Client: Which surface of the target, an SCP2 domain-containing protein, does this nanobody cover?

The target is: MTNDEIIAQIRELGKRFDDPKIQRRFKEFNKTLQFVFPDIDMQIYMRIGDAELLEVTEGTTDAEMTVTMDSAVFFRIMDKSESPMAAYQAGKLKTKGEVPDLLKLQKLML

The starting nanobody is: QVQLQQSGGGLVQAGGSLRLSCAASGRTFSSGWMGWFRQAPGKEREFVGGIYLEDSRTTYADSVRGRFTISRDDAKATVYLQMNSLKPEDTAVYYCATLPPELQDNGFAAGLIWGQGTQVTVSS

Predicted structure:
């Protein structure tokens, strides 16, 4: 799994902001999501502003939300072969952030 | 088993005040998170405000900041939502919720426990 494939999947996640329901849920939401992929030693962050993906950048930043998982878990979540809840319950997924932010992140990734 | 019992809703004129209560049973009140959401007819349930029980740090949605205040009474294992300067758009069913501390670092707020809901109606 290459860095370019991970970045492509994060940009695919950002296309969910084309859905009017997601746009409404993320109105006035201006926060950064940090991804951490320990299996490939990769960190990427996505900046979200008013239901738009504004930036996808390799590296670390002071983000309001962090998700940590192996890259294979992320691909299974994105292709819907594994739910984020099941991954969490199995200890494959960790999150950090304010509770309302994490709940909104759940709605983006499902 | 954690259970949440809500009280304190009702009908009030615009500009008035109400205080909602959320009593928790089956847990200690020293850590974790408790908060308030609301849902108007035909709308998504939205965040109102919350409190981290370890340090009493509060956060509020922009739409209620400055008008609503969260407080706690540890002896009663109860969190309060004081709602001042109420507007017709505050009309909703208000839900309290809690997230145990062991789950805050390990999920998308998985395991939120919800109260039964309390109707608040603000007449114009």
């Amino acid at each position: 799994m290459t860095n370019d494939e991970i970045i492509a999947q994060i940009r695919e996640l950002g296309k969910r902001f084309d859905d009017p329901k997601i746009q409404r849920r993320f109105k006035e939401f201006n926060k950064t999501l940090q991804f951490v992929f320990p299996d490939i030693d990769m960190q990427i962050y996505m900046r979200i502003g008013d239901a738009e993906l504004l930036e996808v950048t390799e590296g670390t930043t002071d983000a309001e939300m962090t998700v940590t998982m192996d890259s294979a878990v992320f691909f299974r979540i994105m292709d819907k072969s594994e739910s984020p809840m099941a991954a969490y319950q199995a200890g494959k997924l960790k999150t950090k952030g304010e509770v309302p932010d994490l709940l909104k992140l759940q709605k983006l990734m499902l | 088993q954690v259970q949440l019992q809500q009280s304190g809703g009702g009908l009030v004129q615009a500009g008035g005040s109400l205080r909602l209560s959320c009593a928790a049973s089956g847990r200690t009140f020293s850590s974790g998170w408790m908060g308030w959401f609301r849902q108007a007819p035909g709308k998504e349930r939205e965040f109102v405000g919350g409190i981290y029980l370890e340090d009493s740090r509060t956060t509020y949605a922009d739409s209620v900041r400055g008008r609503f205040t969260i407080s706690r009474d540890d002896a009663k294992a109860t969190v309060y939502l004081q709602m001042n300067s109420l507007k017709p758009e505050d009309t909703a069913v208000y839900y309290c919720a809690t997230l145990p501390p062991e789950l805050q670092d390990n999920g998308f707020a998985a395991g939120l426990i919800w109260g039964q809901g309390t109707q608040v109606t603000v007449s114009s």

Consultant: A largely hydrophobic, helical patch including target Met85, Tyr88, Val99, Pro100 and Leu103, plus strand residue Thr95 and loop residue Glu98. Structures and binding changes alike are computed rather than measured. Numbering runs sequentially along each chain, following no antibody scheme. Every mutation is in the binder, and each mutant is compared with the parent, the best design so far.

Client: What happens with p.Tyr52Gly in CDR2, plus p.Leu103Gly and p.Asn106Ser in CDR3?

Consultant: The mutant ranks far lower, with no reliable complex predicted. In the parent, Tyr52 hydrogen-bonds to target Glu98, while binder Asn106 lies against target Tyr88, which binder Leu103 grazes. Smaller side chains probably weaken this support.

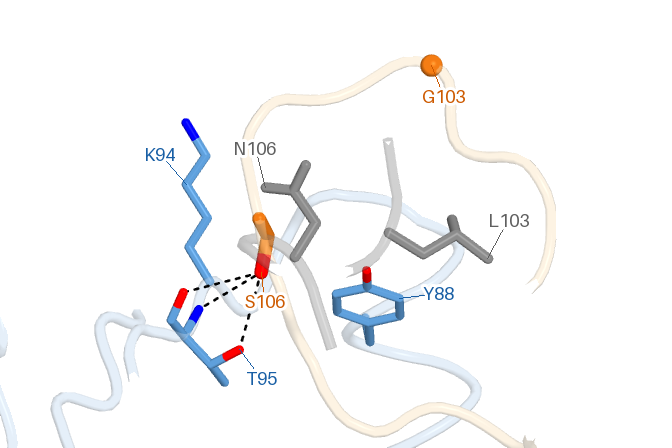
Mutations p.Asn106Ser and p.Leu103Gly, old side chains gray and new orange, beside target Tyr88, Lys94 and Thr95 in blue. Dashes in these pictures mark polar contacts in a single prediction; a bond that most other predictions lack is treated as absent in the text.

Client: And p.Thr59Pro in CDR2, with p.Leu99Glu and p.Gln104Val in CDR3?

Consultant: Computed binding drops sharply, and the placement becomes uncertain. The original residues only brush target Glu98, Val99 and Leu102, respectively, so lost contacts explain little. Proline may distort the backbone, or glutamate may suit its nonpolar neighbour poorly.

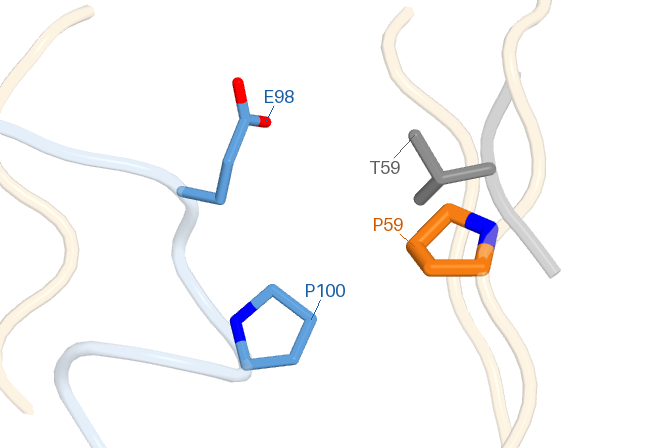
Mutation p.Thr59Pro near target Glu98 and Pro100.

Client: What about p.Gly107His in CDR3?

Consultant: It ranks about level, so the parent stays. Glycine's backbone hydrogen bond to target Thr95 gives way to histidine packing against target Val99. Gains and losses here and elsewhere seem to cancel.

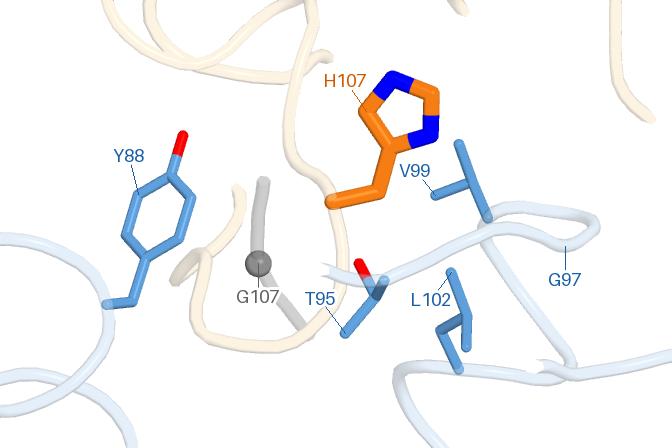
Mutation p.Gly107His among target Tyr88, Thr95 and Val99.

Client: And p.Leu112Ser, also in CDR3?

Consultant: Computed binding is essentially unchanged, and the mutation is not kept. Leucine rests on target Leu103, which serine hardly reaches, suggesting that this contact is dispensable.

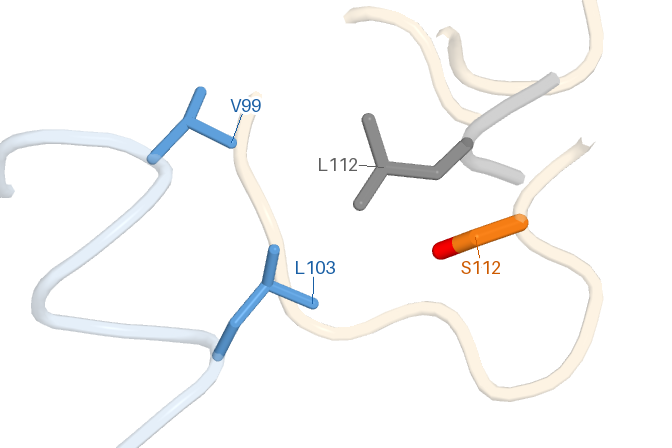
Mutation p.Leu112Ser beside target Val99 and Leu103.

Client: How does p.Trp33Ile in CDR1 fare?

Consultant: It ranks much lower. Tryptophan covers target Val99, whereas isoleucine yields no dependable binding mode. Hydrophobicity alone seems insufficient without the broad indole ring.

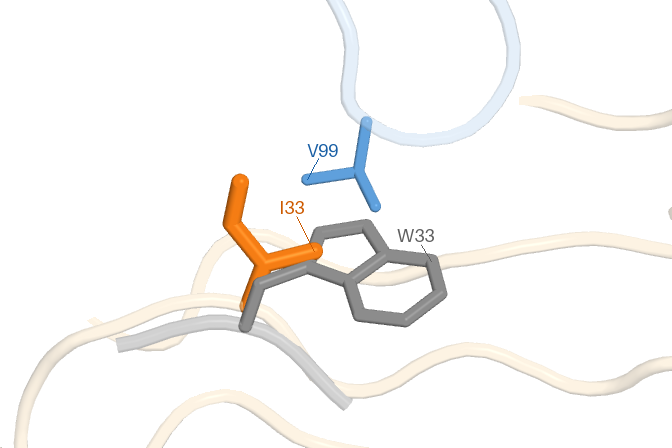
Mutation p.Trp33Ile, laid onto the parent's pose, with target Val99.

Client: What of p.Tyr52Trp with CDR3's p.Leu99Gln and p.Phe108Thr?

Consultant: Computed binding falls steeply, leaving no trustworthy structure. Binder Phe108 nestles among target Pro84, Leu93, Thr95, Leu105, Gln106 and Met109. Small, polar threonine probably fills that pocket poorly, though either companion mutation could contribute.

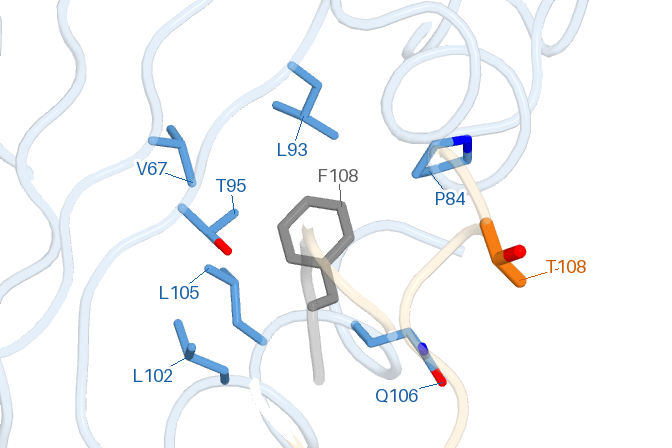
Mutation p.Phe108Thr, overlaid on the parent's pose, among target Pro84, Leu93 and Leu105.

Client: And p.Arg57Leu in CDR2?

Consultant: That ranks far below the parent and cannot be placed confidently. Arginine forms a salt bridge with target Glu98. Leucine cannot, so the charge pairing appears important.

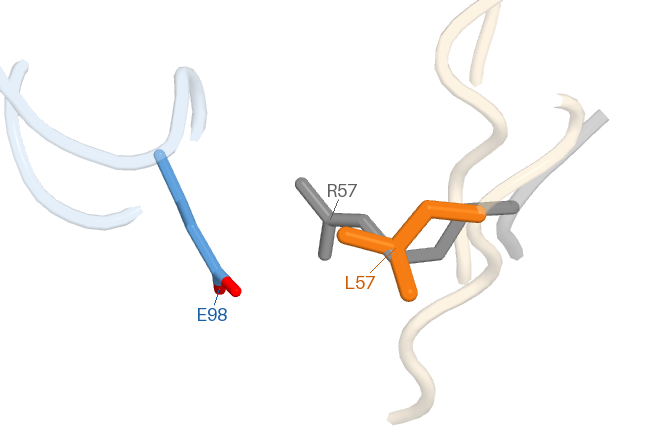
Mutation p.Arg57Leu beside target Glu98.

Client: What do p.Asn106Gln, p.Ala110Tyr and p.Leu112Arg do in CDR3?

Consultant: Computed binding goes down. Glutamine still meets target Tyr88 but loses the backbone hydrogen bond. Tyrosine keeps alanine's contact with target Met85 while trading target Tyr88 for Gln106, and arginine still touches target Leu103. The lost bond or added bulk may be responsible.

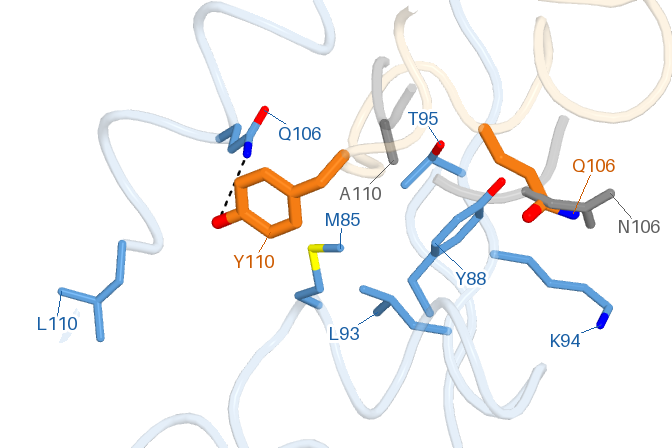
Mutations p.Ala110Tyr and p.Asn106Gln near target Met85, Tyr88 and Gln106.

Client: How about p.Tyr52Phe, p.Gly107Ala and p.Phe108Tyr?

Consultant: This mutant ranks much lower, and its docking is uncertain. It removes a hydroxyl beside target Glu98, adds a methyl where the backbone bonds to target Thr95, and brings a hydroxyl to the mostly nonpolar pocket. Any of these could hurt.

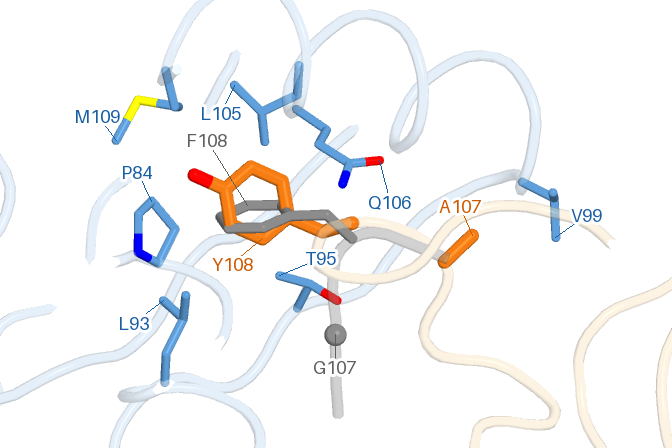
Mutations p.Phe108Tyr and p.Gly107Ala among target Leu93, Thr95 and Leu105.

Client: And p.Leu103Tyr?

Consultant: Computed binding goes up, making this the new parent. Leucine only skims target Tyr88, whereas tyrosine packs against it. The larger aromatic surface apparently outweighs binder Asn106 losing its packing there.

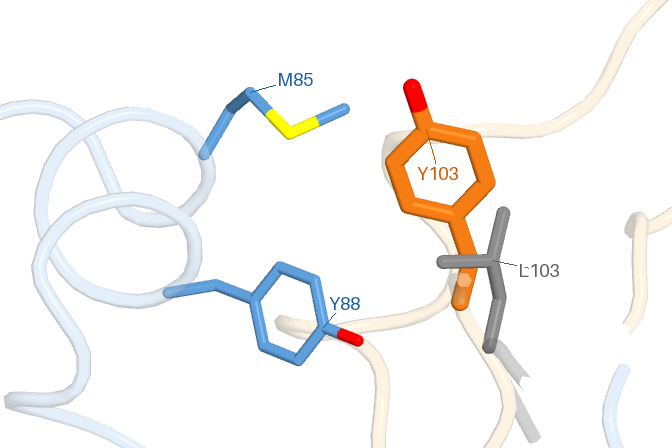
Mutation p.Leu103Tyr beside target Met85 and Tyr88.

Client: What happens with p.Tyr52His, p.Leu99Pro and p.Phe108Leu?

Consultant: The mutant ranks far lower, without a credible complex. In the parent, Tyr52 hydrogen-bonds to target Glu98 and the backbone of target Val99, binder Leu99 leans on that valine, and binder Phe108 fills the pocket. With all three disturbed, the blame cannot be assigned.

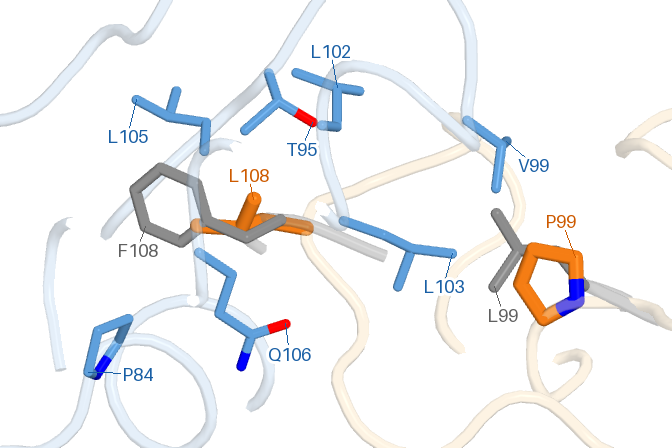
Mutations p.Phe108Leu and p.Leu99Pro near target Val99, Leu105 and Gln106.

Client: And p.Tyr52Phe alone?

Consultant: Computed binding goes down a long way. The ring still contacts target Glu98, but both hydrogen bonds disappear. That points to the hydroxyl, whose loss may also have hurt the earlier mutants at this position.

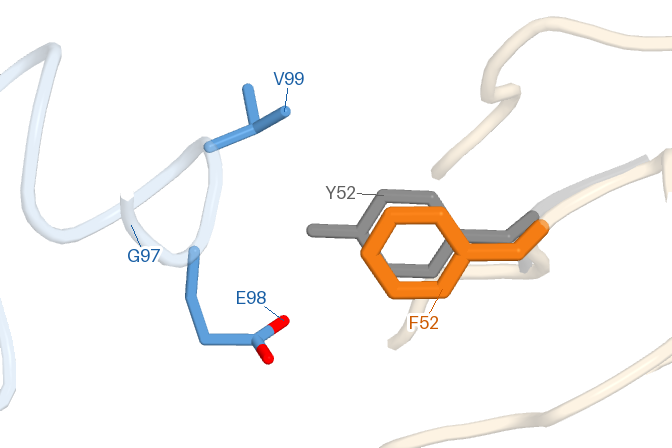
Mutation p.Tyr52Phe beside target Gly97, Glu98 and Val99.

Client: What about p.Thr59Leu, p.Ala110Gly and p.Leu112Ser?

Consultant: Together they rank higher, and all are carried forward. Binder Leu59 packs against target Glu98 and Pro100, where threonine made little contact. Glycine gives up target Met85, which binder Tyr103 picks up, and serine nearly releases target Leu103. Since p.Leu112Ser alone was neutral earlier, the new leucine packing is a plausible cause, though not an isolated one.

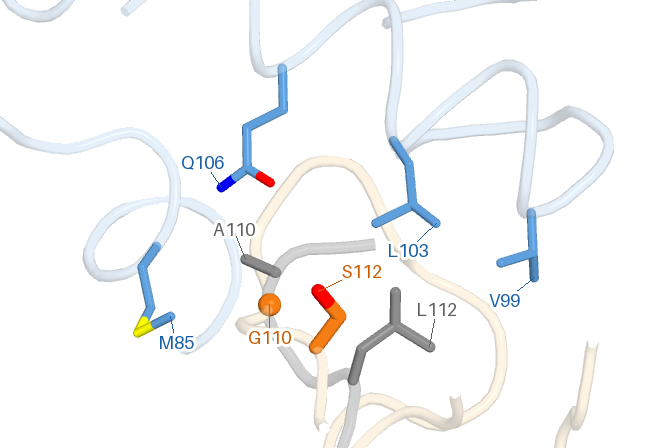
Mutations p.Ala110Gly and p.Leu112Ser near target Met85, Leu103 and Gln106.

Client: And p.Tyr52Asp, p.Arg57Gly and p.Phe108Leu?

Consultant: Computed binding plunges, and no convincing arrangement emerges. Besides the change in the pocket, target Glu98 loses its hydrogen bond and salt bridge partners and would face a presumably repulsive aspartate.

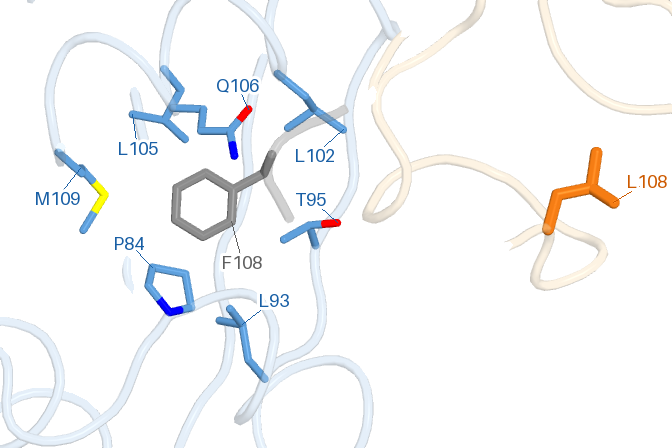
Mutation p.Phe108Leu, superimposed on the parent's pose, among target Leu93, Leu105 and Met109.

Client: How do p.Tyr103Leu, p.Phe108Leu and p.Ala109Val fare in CDR3?

Consultant: The mutant ranks higher and becomes the parent. Binder Leu103 loses tyrosine's hydrogen bond to target Gln89, but keeps target Met85 and Tyr88 and gains a backbone hydrogen bond with the latter. Binder Leu108 touches less of the pocket yet reaches target Val67. Binder Val109 extends alanine's contact with target Tyr88 to Pro84 and Met85, perhaps compensating for its smaller neighbour. So p.Phe108Leu is tolerable in this company, though no single mutation earns the credit.

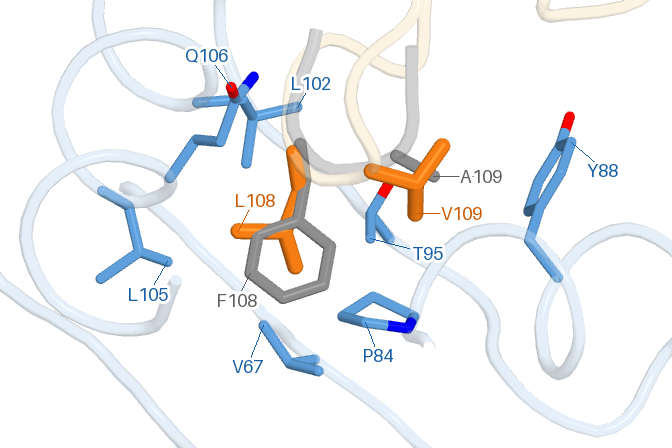
Mutations p.Phe108Leu and p.Ala109Val among target Val67, Pro84, Tyr88 and Leu105.

Client: What about p.Leu99Asn, p.Glu102Ile and p.Leu103Asp in the same loop?

Consultant: They rank far lower, with no reliable placement. Binder Glu102 scarcely meets target Tyr88, so the likelier cause is putting polar groups where leucines cover target Val99, Met85 and Tyr88.

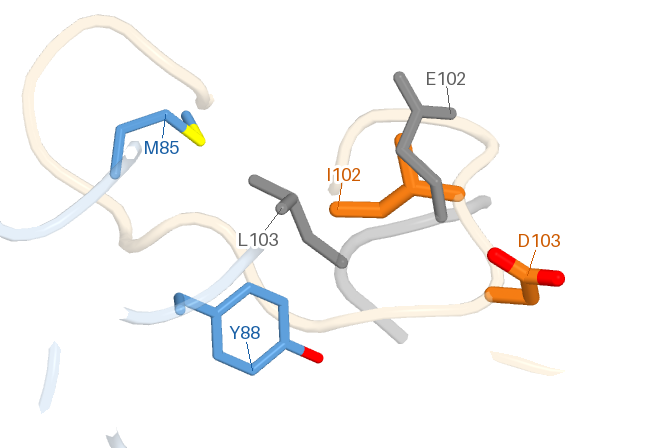
Mutations p.Glu102Ile and p.Leu103Asp, laid onto the parent's pose, beside target Met85 and Tyr88.

Client: Which design is best overall?

Consultant: The one carrying p.Thr59Leu, p.Phe108Leu, p.Ala109Val, p.Ala110Gly and p.Leu112Ser, with position 103 back to leucine. It ranks far higher than the start, and its interface is confidently predicted.

Its sequence is: QVQLQQSGGGLVQAGGSLRLSCAASGRTFSSGWMGWFRQAPGKEREFVGGIYLEDSRTLYADSVRGRFTISRDDAKATVYLQMNSLKPEDTAVYYCATLPPELQDNGLVGGSIWGQGTQVTVSS

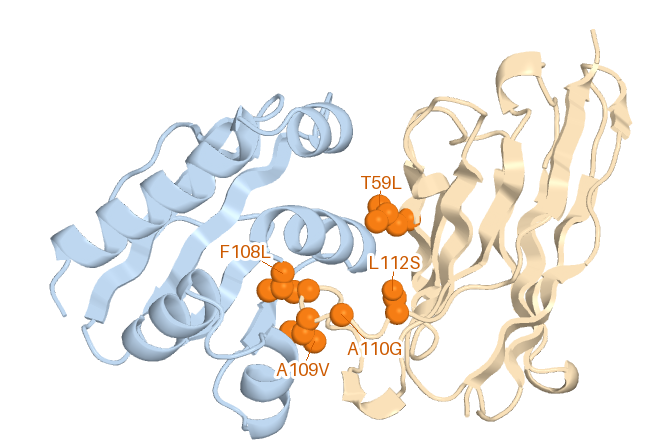
The final complex, target pale blue and binder pale orange, with side chains that differ from the start as orange spheres.

Client: What does this target want from a binder?

Consultant: The predictions favor polar partners for target Glu98: binder Tyr52, with its hydroxyl, and positively charged Arg57. Over target Val99 and Pro100, they favor binder Trp33's broad ring, accompanied by leucines at 59 and 99. In CDR3, they favor hydrophobic residues at 103 and 109 against target Met85 and Tyr88, and phenylalanine or leucine in the pocket at 108, although this evidence comes mostly from combinations. Binder positions 110 and 112 can be small. Avoid stripping target Glu98 of its partners or shrinking binder Trp33 and, more tentatively, avoid small polar or acidic side chains at binder positions 99, 103 and 108.